# Mutating a nanobody against thioredoxin

The target is thioredoxin from a Deltaproteobacteria bacterium.

Target sequence: MAAESLLSASDADFDQKVLSENLPVLLDFWGPMCGPCKALEPVLEKLSAEFKGKVKIVKVNVDESPMTAARYMVRALPTLLLVKEGKVVEQFTGRPTPPALEQFLNKHA

Starting nanobody, numbered sequentially along the chain: QVQLQQSGGGLVQAGGSLRLSCAASGRPLGVLVDGWFRQAPGKEREFVGGIPYSSGGVTYADSVRGRFTISRDDAKATVYLQMNSLKPEDTAVYYCATLERIYGGGAILLEFIWGQGTQVTVSS

The two are predicted to dock like this:
Amino acid sequence: MAAESLLSASDADFDQKVLSENLPVLLDFWGPMCGPCKALEPVLEKLSAEFKGKVKIVKVNVDESPMTAARYMVRALPTLLLVKEGKVVEQFTGRPTPPALEQFLNKHA
Amino acid sequence: QVQLQQSGGGLVQAGGSLRLSCAASGRPLGVLVDGWFRQAPGKEREFVGGIPYSSGGVTYADSVRGRFTISRDDAKATVYLQMNSLKPEDTAVYYCATLERIYGGGAILLEFIWGQGTQVTVSS
């Protein structure tokens, strides 16, 4: 499954994996039975490889990690947040096109 | 429909303590988290902390860790925010919220139910 090739964070390790990270982190909030979330996985895998060392991509399952979802007031799936030095600098709700997402990552990388 | 009624708050000197309460009119089965947020003038609403209904522990924002404590009394359907060692930068409107899972159209939606807000003012 593509989810195993991308990093994940949970409520227990979010601070260590995301907030302590020096690189910008793209958070992908997803859940089971979310078709648009599944459609993003191959795009995120490609971008993770392309931006290795520049942007870290981390998935958060909202069913397993509801505290993290509450913390960032996530209301719909998918939601993508870019976190830099512990602060949200950009948010996408819904499904951005792959070129738009790539352009956005280049802007912040 | 669940409604959240807040109480507590007010004016306190730096170093002081306040306890905020948030009473729910009921407990929906889909509830995941009871949380506290705050909003200072001119700033966005920010997470203070939350207590899950699962077996996980309470989570706090770094700015309040060690000074604030969240607890829940299930019999009273009430969540508390105990605020100790208050600082002027803690001045804000505090909101309780309940996060619920909503299923619809094959998607998972998360919905917040908000309390009305309680002013906390910390003077130097």
């Amino acid at each position: 499954m593509a989810a195993e090739s991308l990093l994940s964070a949970s409520d227990a390790d979010f601070d260590q994996k995301v907030l302590s990270e020096n690189l910008p982190v793209l958070l992908d909030f997803w859940g089971p039975m979310c078709g648009p979330c599944k459609a993003l996985e191959p795009v995120l895998e490609k971008l993770s490889a392309e931006f290795k060392g520049k942007v870290k991509i981390v998935k958060v399952n909202v069913d397993e990690s509801p505290m993290t979802a509450a913390r960032y007031m996530v209301r719909a799936l998918p939601t993508l947040l870019l976190v830099k030095e512990g602060k949200v600098v950009e948010q996408f709700t819904g499904r951005p096109t792959p070129p738009a997402l790539e352009q956005f990552l280049n802007k912040h990388a | 429909q669940v409604q959240l009624q807040q109480s507590g708050g007010g004016l306190v000197q730096a170093g002081g303590s306040l306890r905020l309460s948030c009473a729910a009119s009921g407990r929906p089965l889909g509830v995941l988290v009871d949380g506290w947020f705050r909003q200072a003038p001119g700033k966005e609403r920010e997470f203070v902390g939350g207590i899950p209904y699962s077996s996980g522990g309470v989570t706090y924002a770094d700015s309040v860790r060690g000074r604030f404590t969240i607890s829940r009394d299930d019999a009273k359907a009430t969540v508390y925010l105990q605020m100790n060692s208050l600082k002027p930068e803690d001045t804000a409107v505090y909101y309780c919220a309940t996060l619920e899972r909503i299923y619809g159209g094959g998607a998972i939606l998360l919905e917040f139910i908000w309390g009305q807000g309680t002013q906390v003012t910390v003077s130097s």

All structures and binding outcomes here are computed predictions, with no experiments behind them.

## G50Q and F112L

How do G50Q and F112L affect the favourability of binding?

It is predicted to fall sharply. In the starting design, our first reference, G50 in CDR2 grazes target M67, and F112 in CDR3 rests against target A70 and M73. The variant has no reliable pose, so we cannot tell whether the added bulk or the lost ring is responsible. Both mutations are dropped.

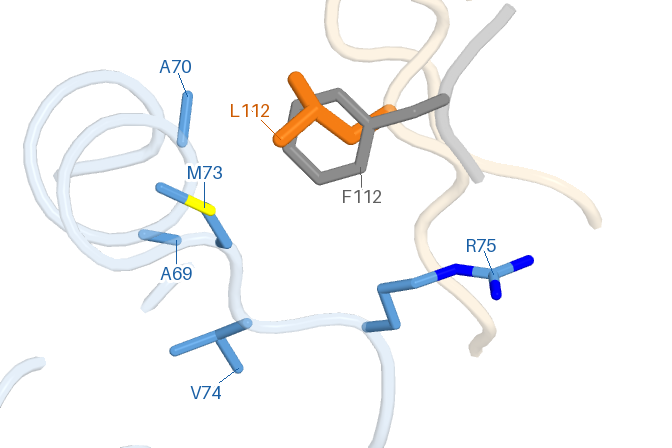
F112L near target A70, M73 and R75, with the old side chain gray, the new one orange and target residues blue. These views use one predicted model apiece and draw its polar contacts as dashes; only those that persist from model to model count as bonds in the text.

## G50S and G106R

Would you expect G50S and G106R to loosen the nanobody's hold?

Yes, the predicted hold is far looser, and again no dependable pose emerges. G106 in CDR3 has no steady target contact in the reference. Glycine fits tight spaces and unusual backbone turns, so either replacement could disturb the binder's shape. Neither is kept.

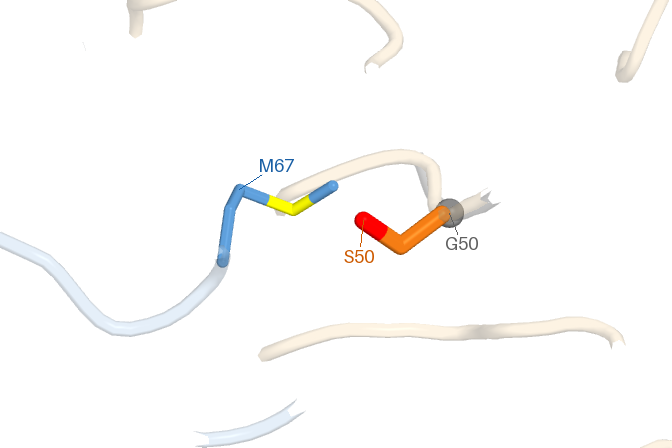
G50S beside target M67, with the variant laid onto the reference pose.

## G50Y, P52A, L99I and F112L

Do G50Y, P52A, L99I and F112L together impair binding?

Yes, predicted binding is severely impaired. In the reference, P52 in CDR2 lies against target M67 and L99 in CDR3 against target A70. The variant cannot be placed with confidence and is discarded. All three variants so far replace G50, which suggests little room there, though none changes it alone.

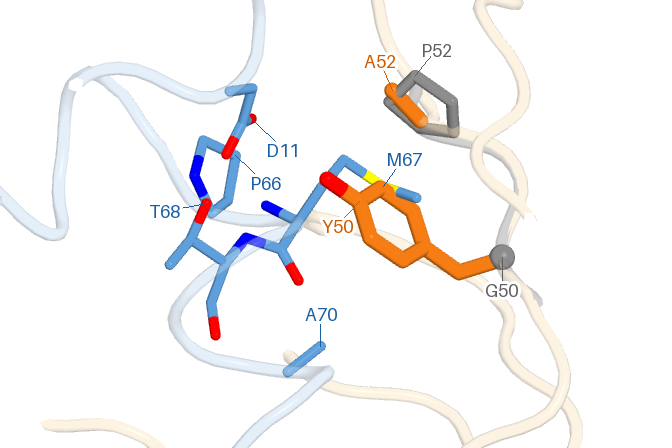
G50Y and P52A near target P66, M67 and A70, with the variant laid onto the reference pose.

## A107Y and L109H

Does the variant with A107Y and L109H bind less well than the reference?

No, it is predicted to bind far better. A107 in CDR3 makes no steady contact, whereas Y107 reaches target P36. Position 109 gives up leucine's packing on target A76, and its histidine only brushes target R75. Elsewhere, binder R101 now packs against its salt-bridge partner, target D63, and binder E111 pairs with target R75.

Aromatic rings stack well on proline, making Y107 the likelier contributor, although the mutations are not separated. This variant becomes the reference.

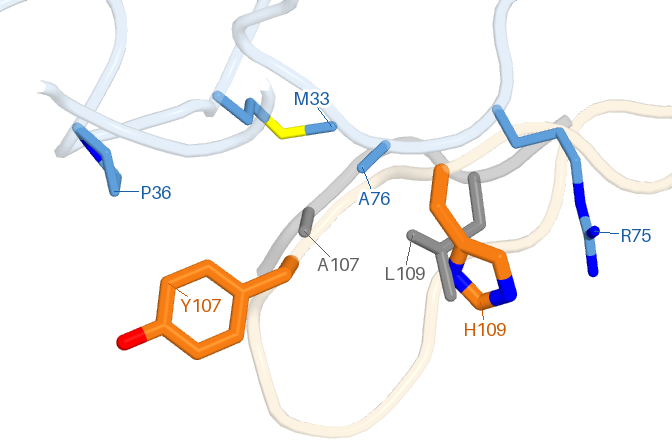
L109H and A107Y with target M33, P36, R75 and A76.

## P52N, R101K, G104Y and H109T

How does binding shift, if at all, with P52N, R101K, G104Y and H109T?

The prediction hardly shifts. Binder position 52 trades target M67 for P66, and K101 preserves the salt bridge to target D63. In CDR3, Y104 finds no steady partner and T109 remains peripheral. Binder I108 gains packing on target C34 and a backbone hydrogen bond with target L77, while binder E111 loses its salt bridge. These changes may cancel, and the reference stays.

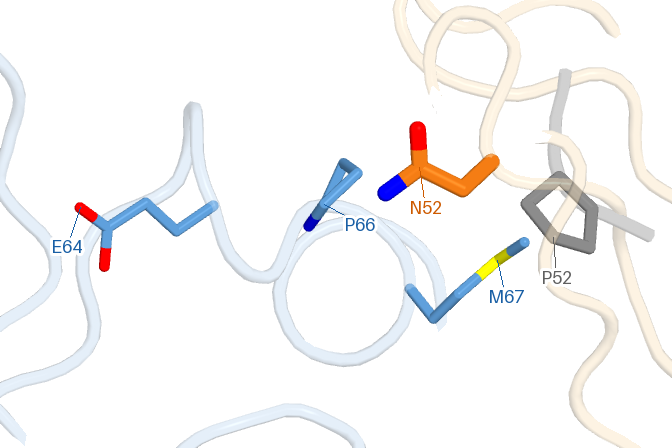
P52N beside target E64, P66 and M67.

## L99A and I108V

Do L99A and I108V strengthen the hold on the target?

No, predicted binding becomes much weaker. V108 in CDR3 packs on target L77 and bonds to its backbone, where isoleucine barely reaches. However, A99 loses target A70, binder L110 loses target V62, and the E111 salt bridge disappears. Shortening L99 plausibly leaves a hydrophobic gap that outweighs any gain at 108. The pair is rejected.

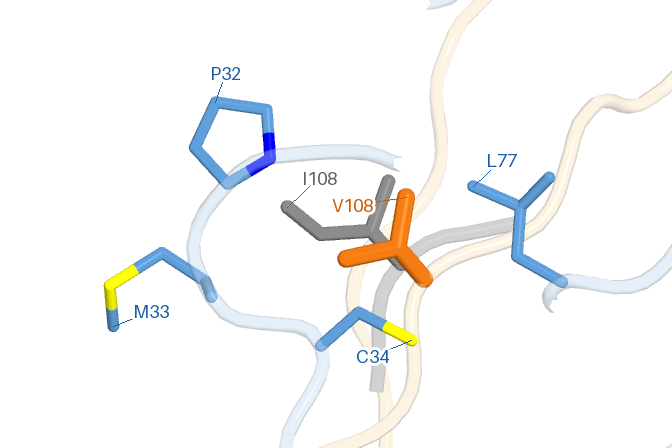
I108V with target P32, M33, C34 and L77.

## T59I and Y107M

What do T59I and Y107M do to the favourability of binding?

It goes down in the prediction. In CDR2, I59 packs against target D11 and M67, where threonine only skims M67, but a hydrophobic group is a poor partner for aspartate. M107 loses the contact that tyrosine makes with target P36. Either effect could explain the decline, and the reference is retained.

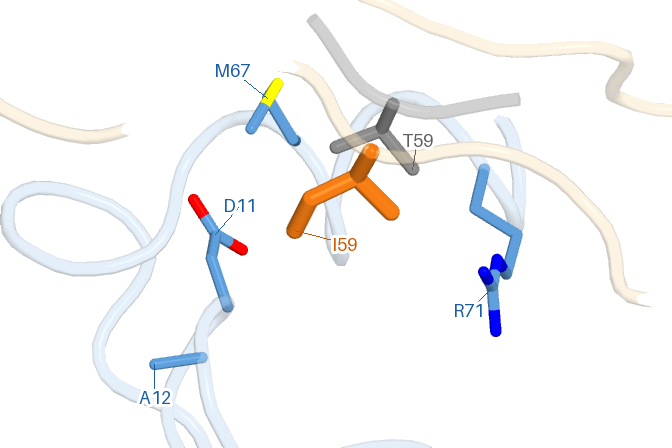
T59I near target D11, M67 and R71.

## P52N, S54R, I108V and L110I

Would you expect P52N, S54R, I108V and L110I to loosen the hold?

No, the predicted hold tightens. N52 moves from target M67 to P66, and position 54 in CDR2 has no steady contact before or after. V108 packs on target C34 and L77 and hydrogen-bonds to the L77 backbone. I110 keeps leucine's packing on target V62 and its backbone bond with target R75, but packs less on V74 and R75. Binder F37 gains target A70 as F112 loses it, and the E111 salt bridge goes.

Valine and isoleucine favor an extended backbone, which may help CDR3 pair with the target like a strand. No single mutation can take the credit, and all four enter the reference.

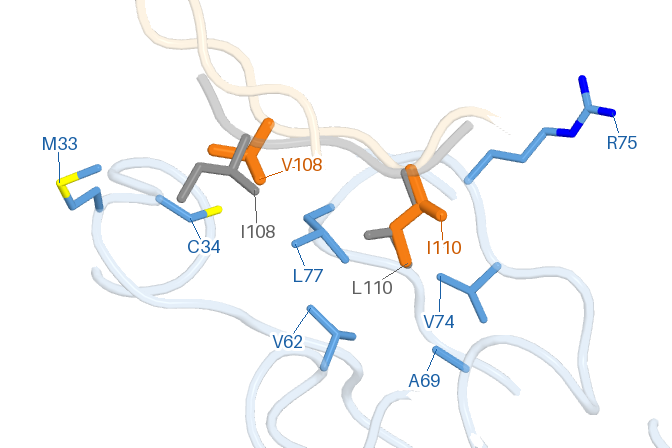
L110I and I108V with target C34, V62, R75 and L77.

## R54S and H109R

Do R54S and H109R impair binding?

No, predicted binding is left essentially intact. Binder position 54 still has no steady partner, and R109, like histidine, only grazes target R75 and A76. Both side chains seem peripheral, which also suggests that S54R added little to the previous step. The reference is unchanged.

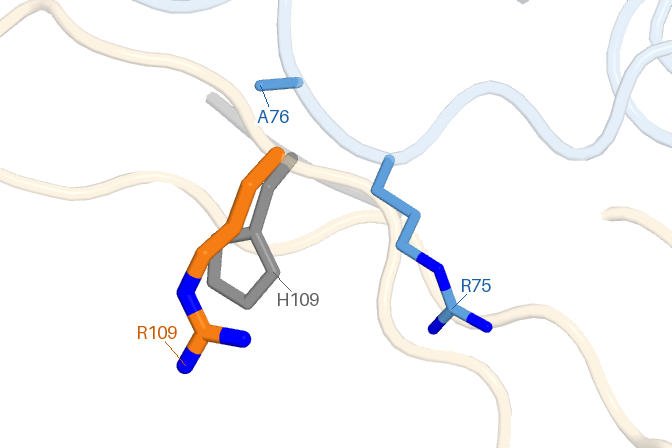
H109R beside target R75 and A76.

## L32I and L99Y

Does the variant with L32I and L99Y bind less well than the reference?

Yes, it is predicted to bind less well. I32 in CDR1 keeps leucine's contact with target P66. Y99 retains target A70, adds A69 and hydrogen-bonds to the target V74 backbone. Yet framework residues F37 and F47 both lose target A70, and binder N52 loses target P66. The larger ring may win its contacts by displacing its neighbors. Neither mutation is kept.

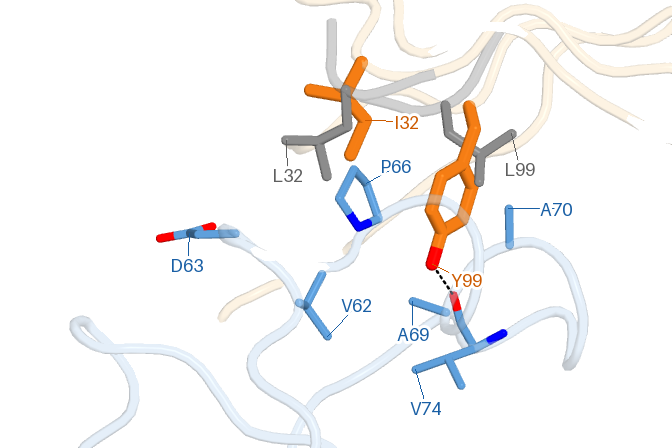
L99Y and L32I with target P66, A69, A70 and V74.

## R101K and Y103V

Which way, if any, does binding shift with R101K and Y103V?

It is predicted to shift upward. Both CDR3 residues keep their partners: K101 packs and forms a salt bridge with target D63, and V103 lies on target M33. The new feature is a backbone hydrogen bond between binder G106 and target G35. Smaller side chains may let the loop settle closer, though the pair's effects cannot be separated. This variant is the new reference.

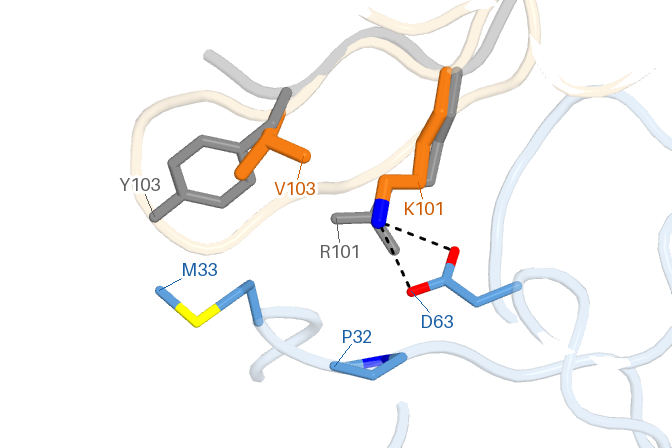
R101K and Y103V with target P32, M33 and D63.

## H109D and I110W

Do H109D and I110W strengthen the hold on the target?

No, the modelled hold is much weaker. D109 puts a negative charge near target D63, where histidine has no such conflict. W110 reaches target A69 and L77 and hydrogen-bonds to the V74 backbone, but loses isoleucine's backbone bond with target R75. Binder L32 loses target P66, and binder F37 and F47 lose target A70. Repulsion and excess bulk are both plausible causes, and the variant is discarded.

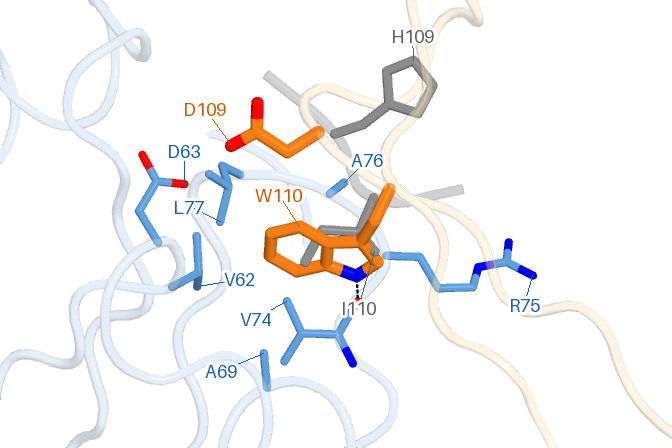
I110W and H109D with target V62, D63, V74 and R75.

## L32W and T59I

How is the favourability of binding affected by L32W and T59I?

It drops steeply in the prediction. W32 barely meets target P66, which leucine packs against, and I59 again adds contact with target D11. Binder V33 and F47 lose target A70, and binder I110 loses target V62. Such scattered losses suggest that the nanobody sits differently, perhaps to accommodate tryptophan. The reference stands.

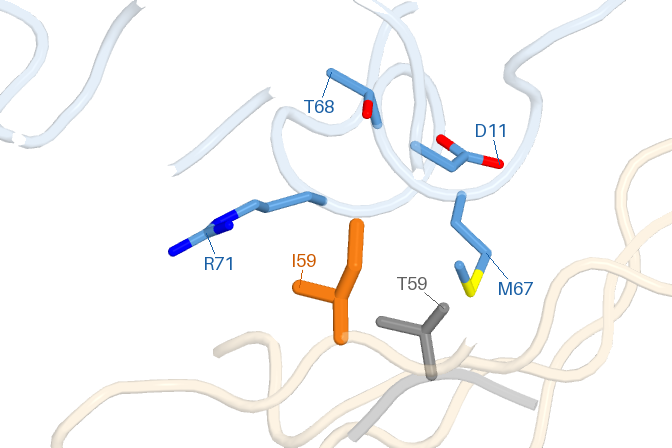
T59I with target D11, M67, T68 and R71.

## L32I, L99Y, Y107T and F112Y

Would you expect L32I, L99Y, Y107T and F112Y to loosen the hold?

Yes, the predicted hold loosens greatly. Y112 adds hydrogen bonds to the backbone of target A69 and V74, and Y99 packs on target P66 as well as A70. However, I32 slips from target P66 and T107 loses target P36. Binder V33 and F47 also lose target A70, and binder F37 loses target M73. The new bonds apparently cannot repay the lost packing, and all four mutations are dropped.

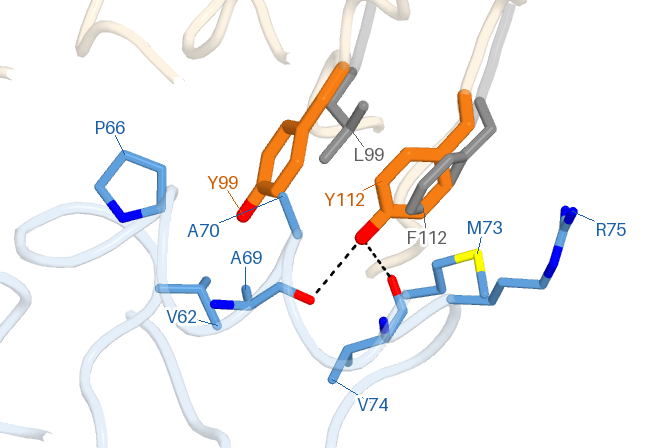
F112Y and L99Y with target P66, A69, A70, M73 and V74.

## V33I, I51F, G106E and F112L

Do V33I, I51F, G106E and F112L impair binding?

Yes, a large loss is predicted. I33 in CDR1 keeps target P66 and M67 but loses A70, while position 51 in CDR2 still only brushes target M67. E106 forfeits glycine's backbone bond with target G35, and L112 lacks phenylalanine's packing on target M73 and R75. Binder F47 and L99 also lose target A70. With several parts of the interface weakened, no one mutation can be blamed. None is carried forward.

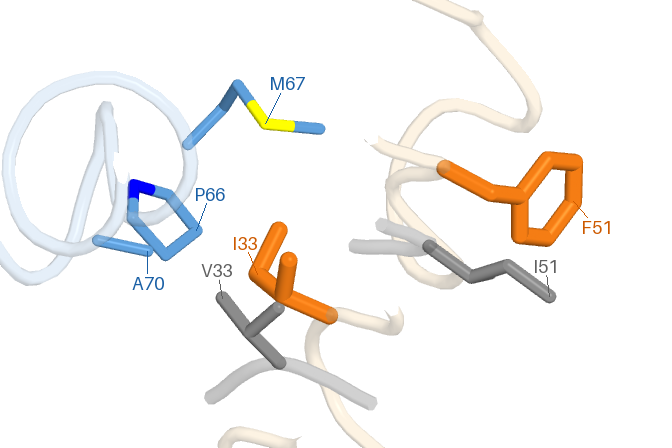
V33I and I51F with target P66, M67 and A70.

## G50T and Y107R

Does the variant with G50T and Y107R bind less well than the reference?

Yes, its predicted binding is weaker. T50 packs on target M67 more than glycine does, but binder V33 and F47 lose target A70, consistent with crowding. R107 only skims target M33 and P36, losing the ring's packing on proline. Binder D62 is no longer near the like charge of target D15, but that does not rescue the variant. The reference stays.

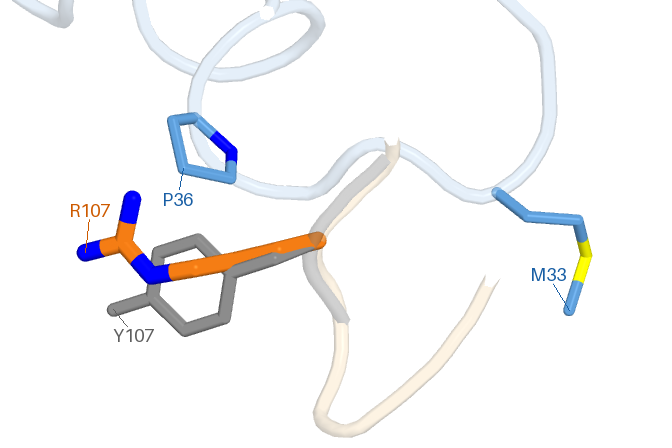
Y107R beside target M33 and P36.

## I51V and I110H

How does binding shift, if at all, with I51V and I110H?

It is predicted to shift far downward. V51, like isoleucine, hardly touches target M67. H110 keeps the backbone bond with target R75 and trades packing on target V74 for L77. Further along CDR3, however, V103, G106 and Y107 lose target M33, G35 and P36 respectively. A polar ring may fit poorly into this hydrophobic spot and displace the loop. The pair is rejected.

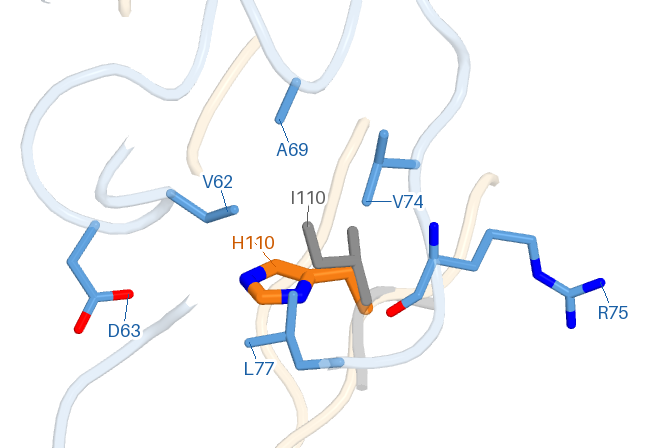
I110H with target V62, V74, R75 and L77.

## The resulting design

The best design is the reference established by R101K and Y103V. It also carries P52N, S54R, A107Y, I108V, L109H and L110I. It has a confidently modelled interface and is predicted to bind far better than the starting nanobody.

Final sequence: QVQLQQSGGGLVQAGGSLRLSCAASGRPLGVLVDGWFRQAPGKEREFVGGINYRSGGVTYADSVRGRFTISRDDAKATVYLQMNSLKPEDTAVYYCATLEKIVGGGYVHIEFIWGQGTQVTVSS

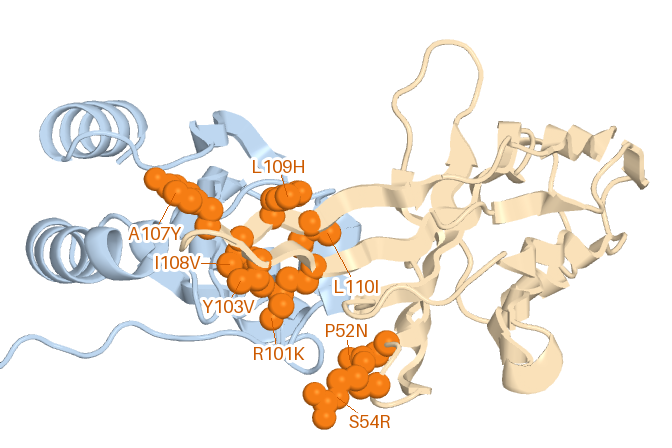
The final complex, with the target pale blue, the binder pale orange and side chains that differ from the start as orange spheres.

## What does this target want from a binder?

The predictions favor close hydrophobic packing over target P66, M67, A70 and M73. The binder supplies it through medium aliphatic side chains at L32, V33 and L99 and aromatic rings at F37, F47, F112 and W114, with small polar N52 and T59 alongside.

They also favor a CDR3 that bonds backbone to backbone, with G106, V108 and I110 meeting target G35, L77 and R75. Compact aliphatic side chains suit binder positions 103, 108 and 110. Tyrosine at 107 suits target P36, and a positive charge at 101 suits target D63. Binder positions 54 and 109 appear more tolerant, although a negative charge at 109 risks repulsion from target D63.

Since mutations come in groups, the cautions are inferences. The predictions discourage replacing the binder's G50, G106, Y107 or F112, shrinking L99, introducing isoleucine at 59, or putting rings at 32, 99 or 110. Extra contacts at one residue repeatedly accompany weaker predicted binding when the surrounding packing is lost, especially around target A70.